Student: The target is a bacterial CYTH domain-containing protein: MPNIEIKAHCPDLANATVIAKHVATKHLGMDHQIDTYFRTPNGRLKLRESSLSGAMLIPYIRSNISGPKKSDYALLRTDDPALSKRLLSEILGIETIVEKHRDIYLAGNVRIHLDNVKGLGTFMEFEAVYQNMDDESTEHKKVHELIKTFGLQEADLIQGSYRELSTATTTS

The starting binder is a nanobody: QLQLVESGGGLVQAGGSMRLSCAASRNIFFLEMGWHRQAPGKQRELVAKIFLFHIEYADSVKGRFTISRDNTKNTVYLQMNSLKVEDTAVYYCAAHDLSTLEDYWGQGTQVTVSS

Modelled complex:
């Protein structure tokens, strides 16, 4: 699915929450997420344990071995996340664990995440998922308007995942 | 109010590489920036687009072309590898201001790929 997302440092989550409540059409609630990333020879595999949505295995494979290809991923529910976590940890090993408290708002189709990430700090994310390439400019405009509304500057914006930030912090 | 100046075009043999540059007269980080091309007798088509950290390519150039941006120089680049005769076109830098909905275009730079 095509999407546009941004991630930013957000030292003042309280102020960001006030703004989110003003622009949001829905509040989905606070989600406690623990993402366990397993070691794999190719692609990524994580188990997400979510207080709002339960546990999910998320395999993510890069298919660019013979040239440019899109990345594929799946959302696989697991009925026994504790057993899955233990077995996959023993079989593969753990690369890193990212734990966060995520407050989730919706502004129409745009997800707004206000994140307190254990060991990394506080962040904000916008994610607009769109179904048609013709809608891309509209979705870019929505994200741009939210950037302005939250007062985000270029220096606040981060390229990369929490996984990448967590790994870099551990090695330094 | 925004000027875009392309450079780097010219003649290249098929299979070769070329890098285009687009210098902007002001900061481009929050602009939707892109490259379009127009071959003789054809409509202008999108080649590549960058907004923040998100990049999209036309199917015909994926894996061969790379768009990048240097925000400190207000410059967008298009690295073109494995060039084909079909890539022959005038290449235009474009910017879209998401606040005003205005479009800005450069004058274009000719890229000619010989067999």

Where do they meet?

Tutor: The site includes a helical stretch of the target carrying E136, H140, K141, H144 and I147, a strand with I4 and E5, and a loop with L157, I158 and Q159. Numbering is sequential along each chain, not by an antibody scheme. The structures and binding effects are all model predictions, so experiments might show something different.

Student: Take the starting binder as our template. Its F53, in CDR2, rests against target L157, I158 and Q159. What does F53->A do?

Tutor: Predicted binding is much weaker. The variant cannot be placed reliably on the target, so its contacts are unknown. A methyl group probably cannot replace the ring's broad surface. We keep F53.

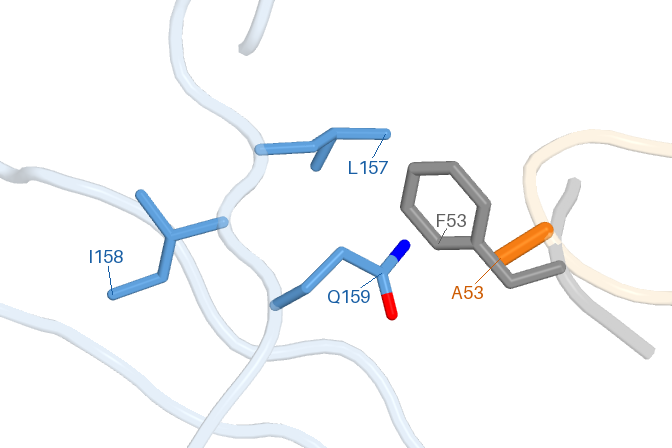
F53->A beside target L157, I158 and Q159, with the old side chain gray, the new one orange and target residues blue. Each close-up shows one of several predicted models, with close polar atoms joined by dashes; the text counts only contacts that most of the models share.

Student: In CDR3, L98 lies against target H140, K141 and H144. What about L98->Y?

Tutor: This gives stronger predicted binding. Tyrosine keeps those contacts, reaches target S137 and hydrogen-bonds to H140. A broad ring with a polar tip seems to suit this polar helix face. Y98 joins the template.

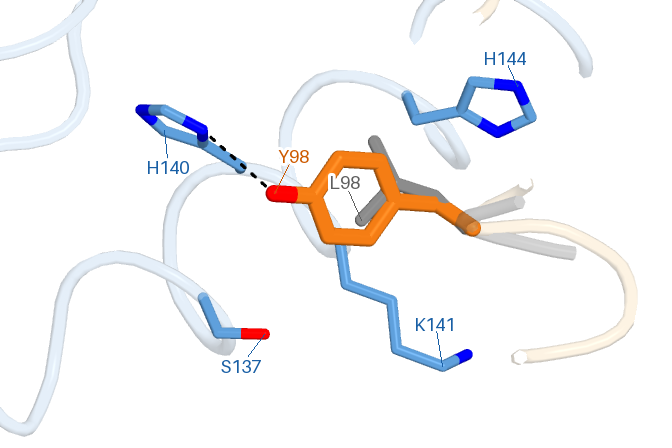
L98->Y with target S137, H140, K141 and H144.

Student: E56 in CDR2 sits near target E136, another negative charge. How does E56->R fare?

Tutor: Predicted binding is stronger. Arginine forms a salt bridge with E136 and packs against target M133. Turning repulsion into attraction likely outweighs the loss of a hydrogen bond from binder H54 to the target's N3 backbone. R56 is carried forward.

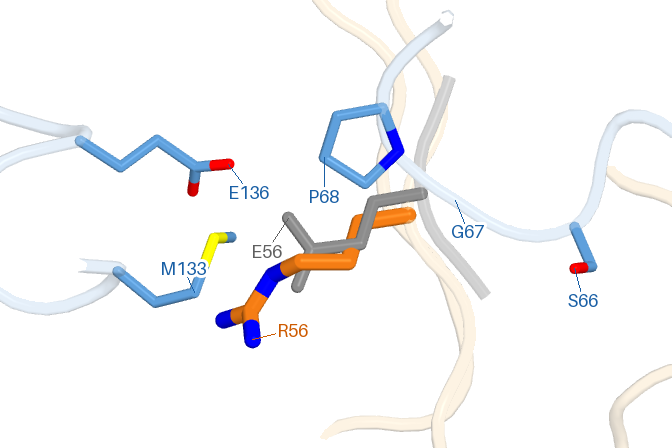
E56->R with target M133, E136 and the stretch from S66 to P68.

Student: Its neighbor I55 only grazes target S66, G67 and P68. And I55->H?

Tutor: Predicted binding is about the same. Histidine makes no lasting contact with the target, suggesting that neither side chain contributes much here. The template keeps I55.

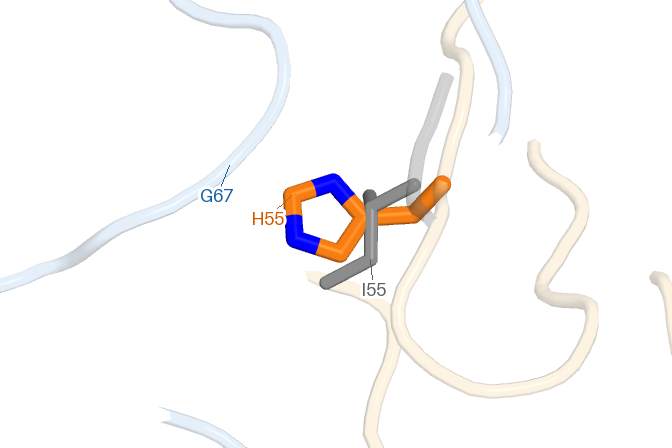
I55->H near target G67.

Student: L101 in CDR3 leans on target K141. What happens with L101->E?

Tutor: The change makes predicted binding stronger. Glutamate still packs against the lysine and adds a salt bridge, so it probably gains by meeting both the hydrocarbon stem and the charged tip. The template now carries Y98, R56 and E101.

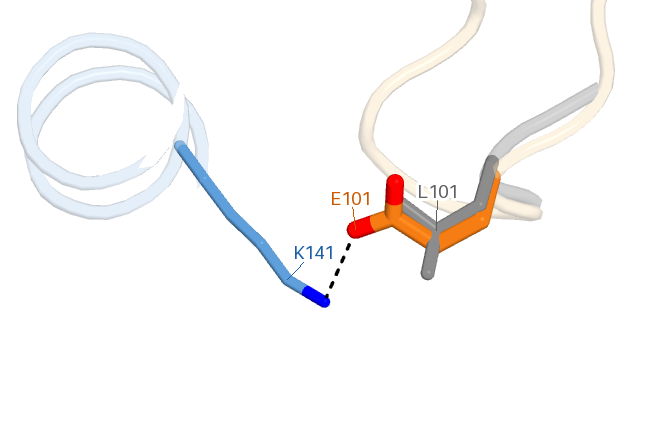
L101->E beside target K141.

Student: In CDR1, F30 touches target I147, Q153 and E154. What comes of F30->L?

Tutor: There is little difference in predicted binding. Leucine keeps I147 and trades the others for target H144. Elsewhere, binder F29 gains contact with target Q153, the Y98 backbone hydrogen-bonds to target K141, and S99 to H144. Gains and losses may cancel, and F30 stays.

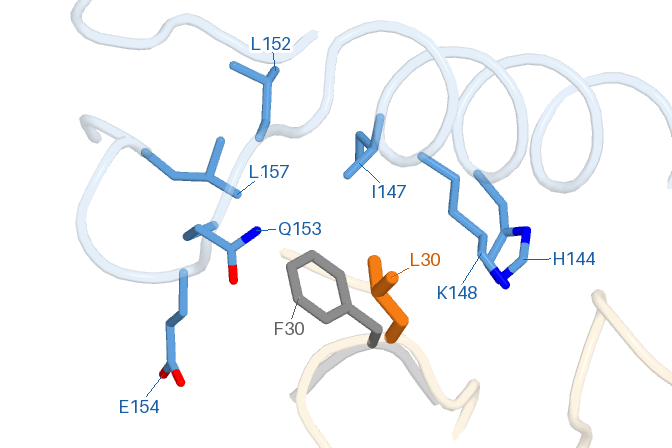
F30->L among target residues including H144, I147, Q153 and E154.

Student: F51 in CDR2 packs against target I4, H140 and H144. What does F51->Q do?

Tutor: Predicted binding becomes far weaker. Glutamine retains only H140. Binder H54 gains contact with that histidine, but binder E32 loses its hydrogen bond to it, and R56 stops packing against target E136. The ring apparently bridges strand and helix in a way a flexible polar side chain cannot. F51 remains.

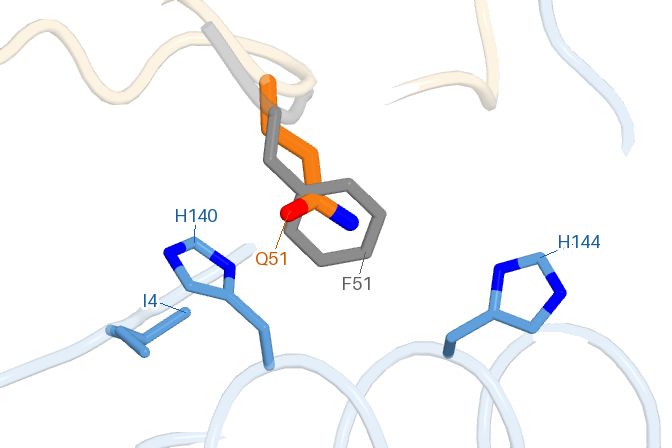
F51->Q with target I4, H140 and H144.

Student: H54, also in CDR2, contacts target I4 and E5 and hydrogen-bonds to the E5 backbone. How about H54->N?

Tutor: Predicted binding holds roughly steady. Asparagine keeps I4 and bonds to the target's N3 backbone instead. Binder L52 picks up target I6, while R56 loses its packing on E136. Either polar side chain seems able to engage the strand, and the template retains H54.

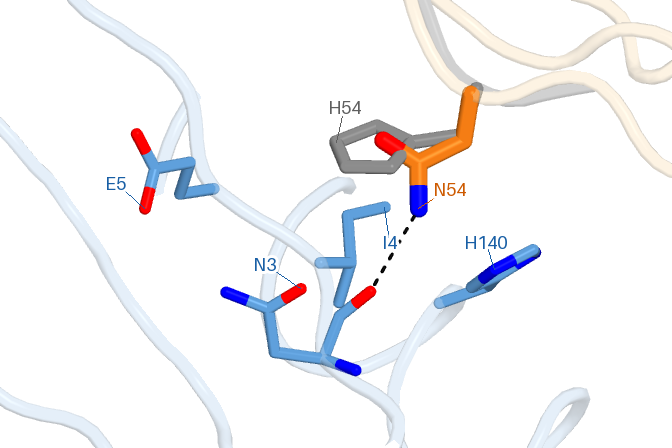
H54->N with target N3, I4, E5 and H140.

Student: Back to binder F53, on the target's L157 to Q159 loop. What about F53->S?

Tutor: This variant has weaker predicted binding. Serine leaves the loop and hydrogen-bonds to the target's E5 backbone. Binder L52 gains target I4 and I6, and binder N27 bonds to target E154 as framework N71 lets go of it. These contacts apparently fall short of replacing the ring, so F53 stays.

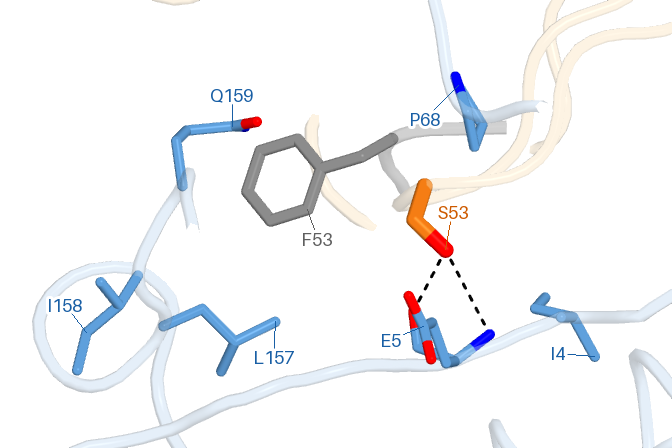
F53->S with target I4, E5, P68 and L157 to Q159.

Student: In the current template, S99 of CDR3 just brushes target H144, E145 and K148. What follows from S99->D?

Tutor: Predicted binding is essentially unchanged. Aspartate packs against H144 and K148, with a hydrogen bond to the first and a salt bridge to the second. The contacts do not explain why no gain follows. We keep S99.

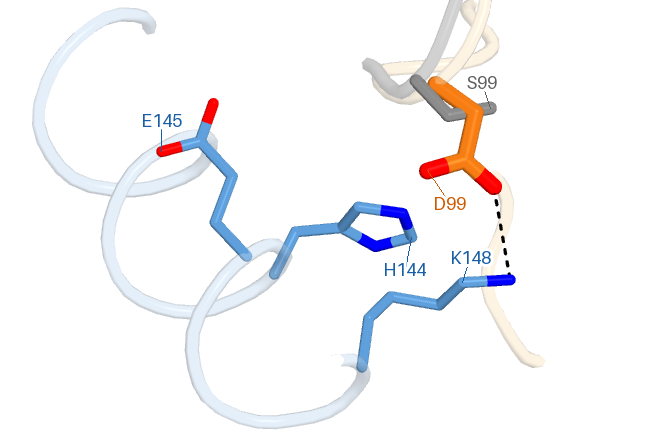
S99->D near target H144, E145 and K148.

Student: And F53->I, where the binder's ring meets target L157, I158 and Q159?

Tutor: Predicted binding is much weaker. Isoleucine reaches only Q159. Being hydrophobic seems insufficient here, and the ring's length and flat shape probably matter too. The change is dropped.

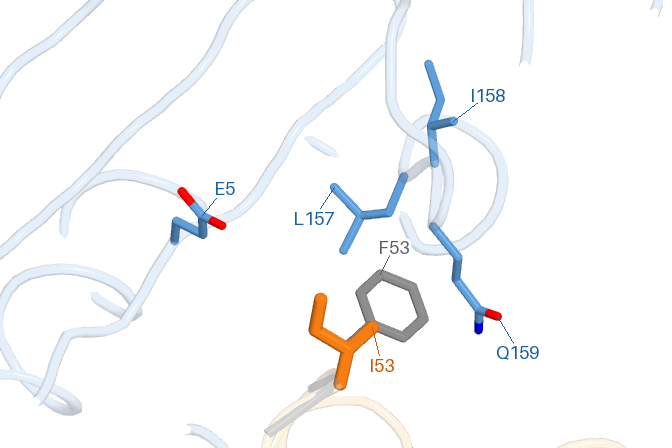
F53->I with target E5, L157, I158 and Q159.

Student: K49 in CDR2 forms a salt bridge with target E136. How does K49->G turn out?

Tutor: It leaves predicted binding about where it was. Glycine has no stable contact with the target. Binder R56 also pairs with E136, which may make the lysine dispensable. K49 stays in the template.

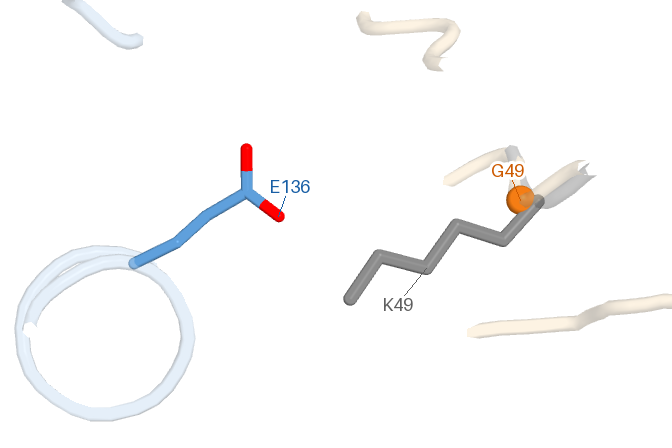
K49->G near target E136.

Student: What if binder F53, against that L157 to Q159 loop, takes the change F53->N?

Tutor: The result is far weaker predicted binding. Asparagine loses the loop, touching target E5 and bonding to its backbone. Binder L52 gains target I6, and H54 gains target E136 and H140. As with serine, new contacts apparently cannot replace the ring, though they do not explain why serine costs less. F53 is retained.

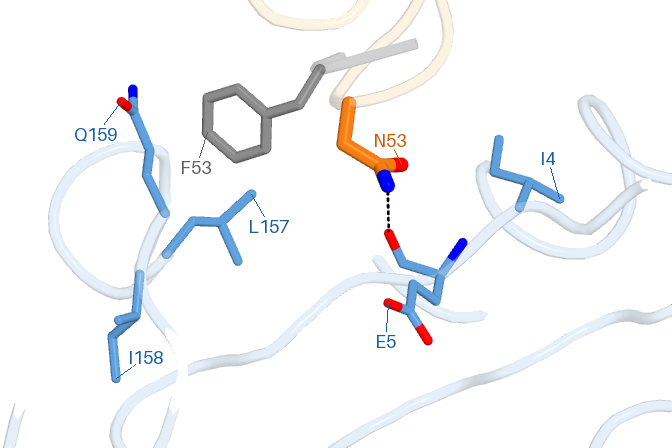
F53->N with target I4, E5 and L157 to Q159.

Student: Y98 in CDR3 covers target S137, H140, K141 and H144, with a hydrogen bond to H140. What about Y98->T?

Tutor: Predicted binding is weaker. Threonine touches K141 and hydrogen-bonds to H144 but loses S137 and H140, where binder E32 gains contacts. Binder F30 shifts from target Q153 to H144, which F51 no longer touches. Threonine is probably too short to span the helix face as tyrosine does. Y98 stays.

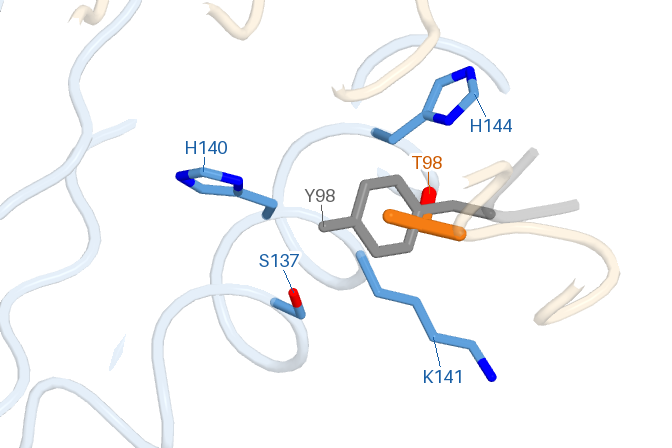
Y98->T with target S137, H140, K141 and H144.

Student: E32 in CDR1 hydrogen-bonds to target H140 and sits near the like charge of target E136. What does E32->L do?

Tutor: Predicted binding hardly moves. Leucine makes no persistent target contact, and binder R56 loses its packing against E136. Relief from repulsion may offset the lost hydrogen bond. The template keeps E32.

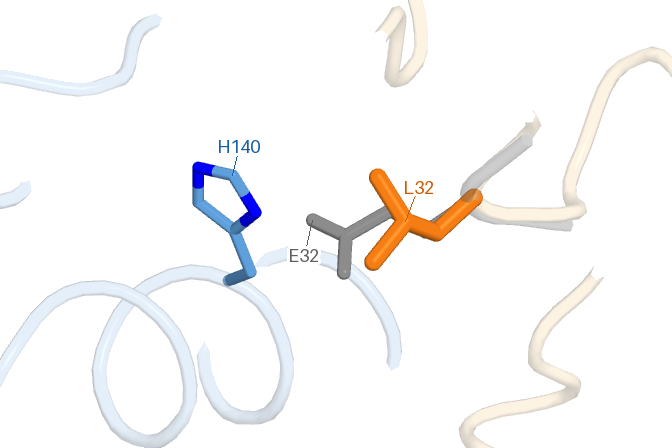
E32->L near target H140.

Student: Which variant ranks best overall?

Tutor: The one combining L98->Y, E56->R and L101->E. Its predicted binding is much stronger than the starting binder's, with moderate confidence in the modelled interface. Its sequence is: QLQLVESGGGLVQAGGSMRLSCAASRNIFFLEMGWHRQAPGKQRELVAKIFLFHIRYADSVKGRFTISRDNTKNTVYLQMNSLKVEDTAVYYCAAHDYSTEEDYWGQGTQVTVSS

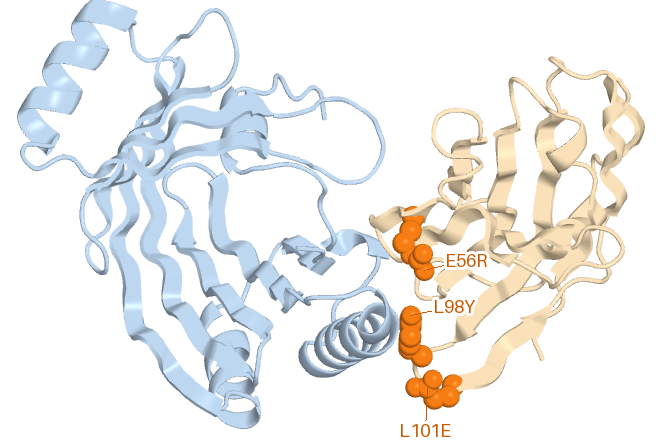
The whole final complex, with the target pale blue, the binder pale orange and the changed side chains R56, Y98 and E101 as orange spheres.

Student: So what does this target want from a binder?

Tutor: The predictions favor aromatic side chains at the heart of the interface: binder F51 between target I4 and the helix histidines, F53 on the L157 to Q159 loop, and Y98 along the helix, bonded to H140. Around them, they favor complementary charges, with binder R56 facing target E136 and E101 facing target K141.

Binder positions 30, 32, 49, 54, 55 and 99 each tolerate the one change tried, so adding or removing a salt bridge does not always shift predicted binding. The predictions argue against small, polar or branched replacements for F53, glutamine at 51, threonine at 98, and a negative charge at 56.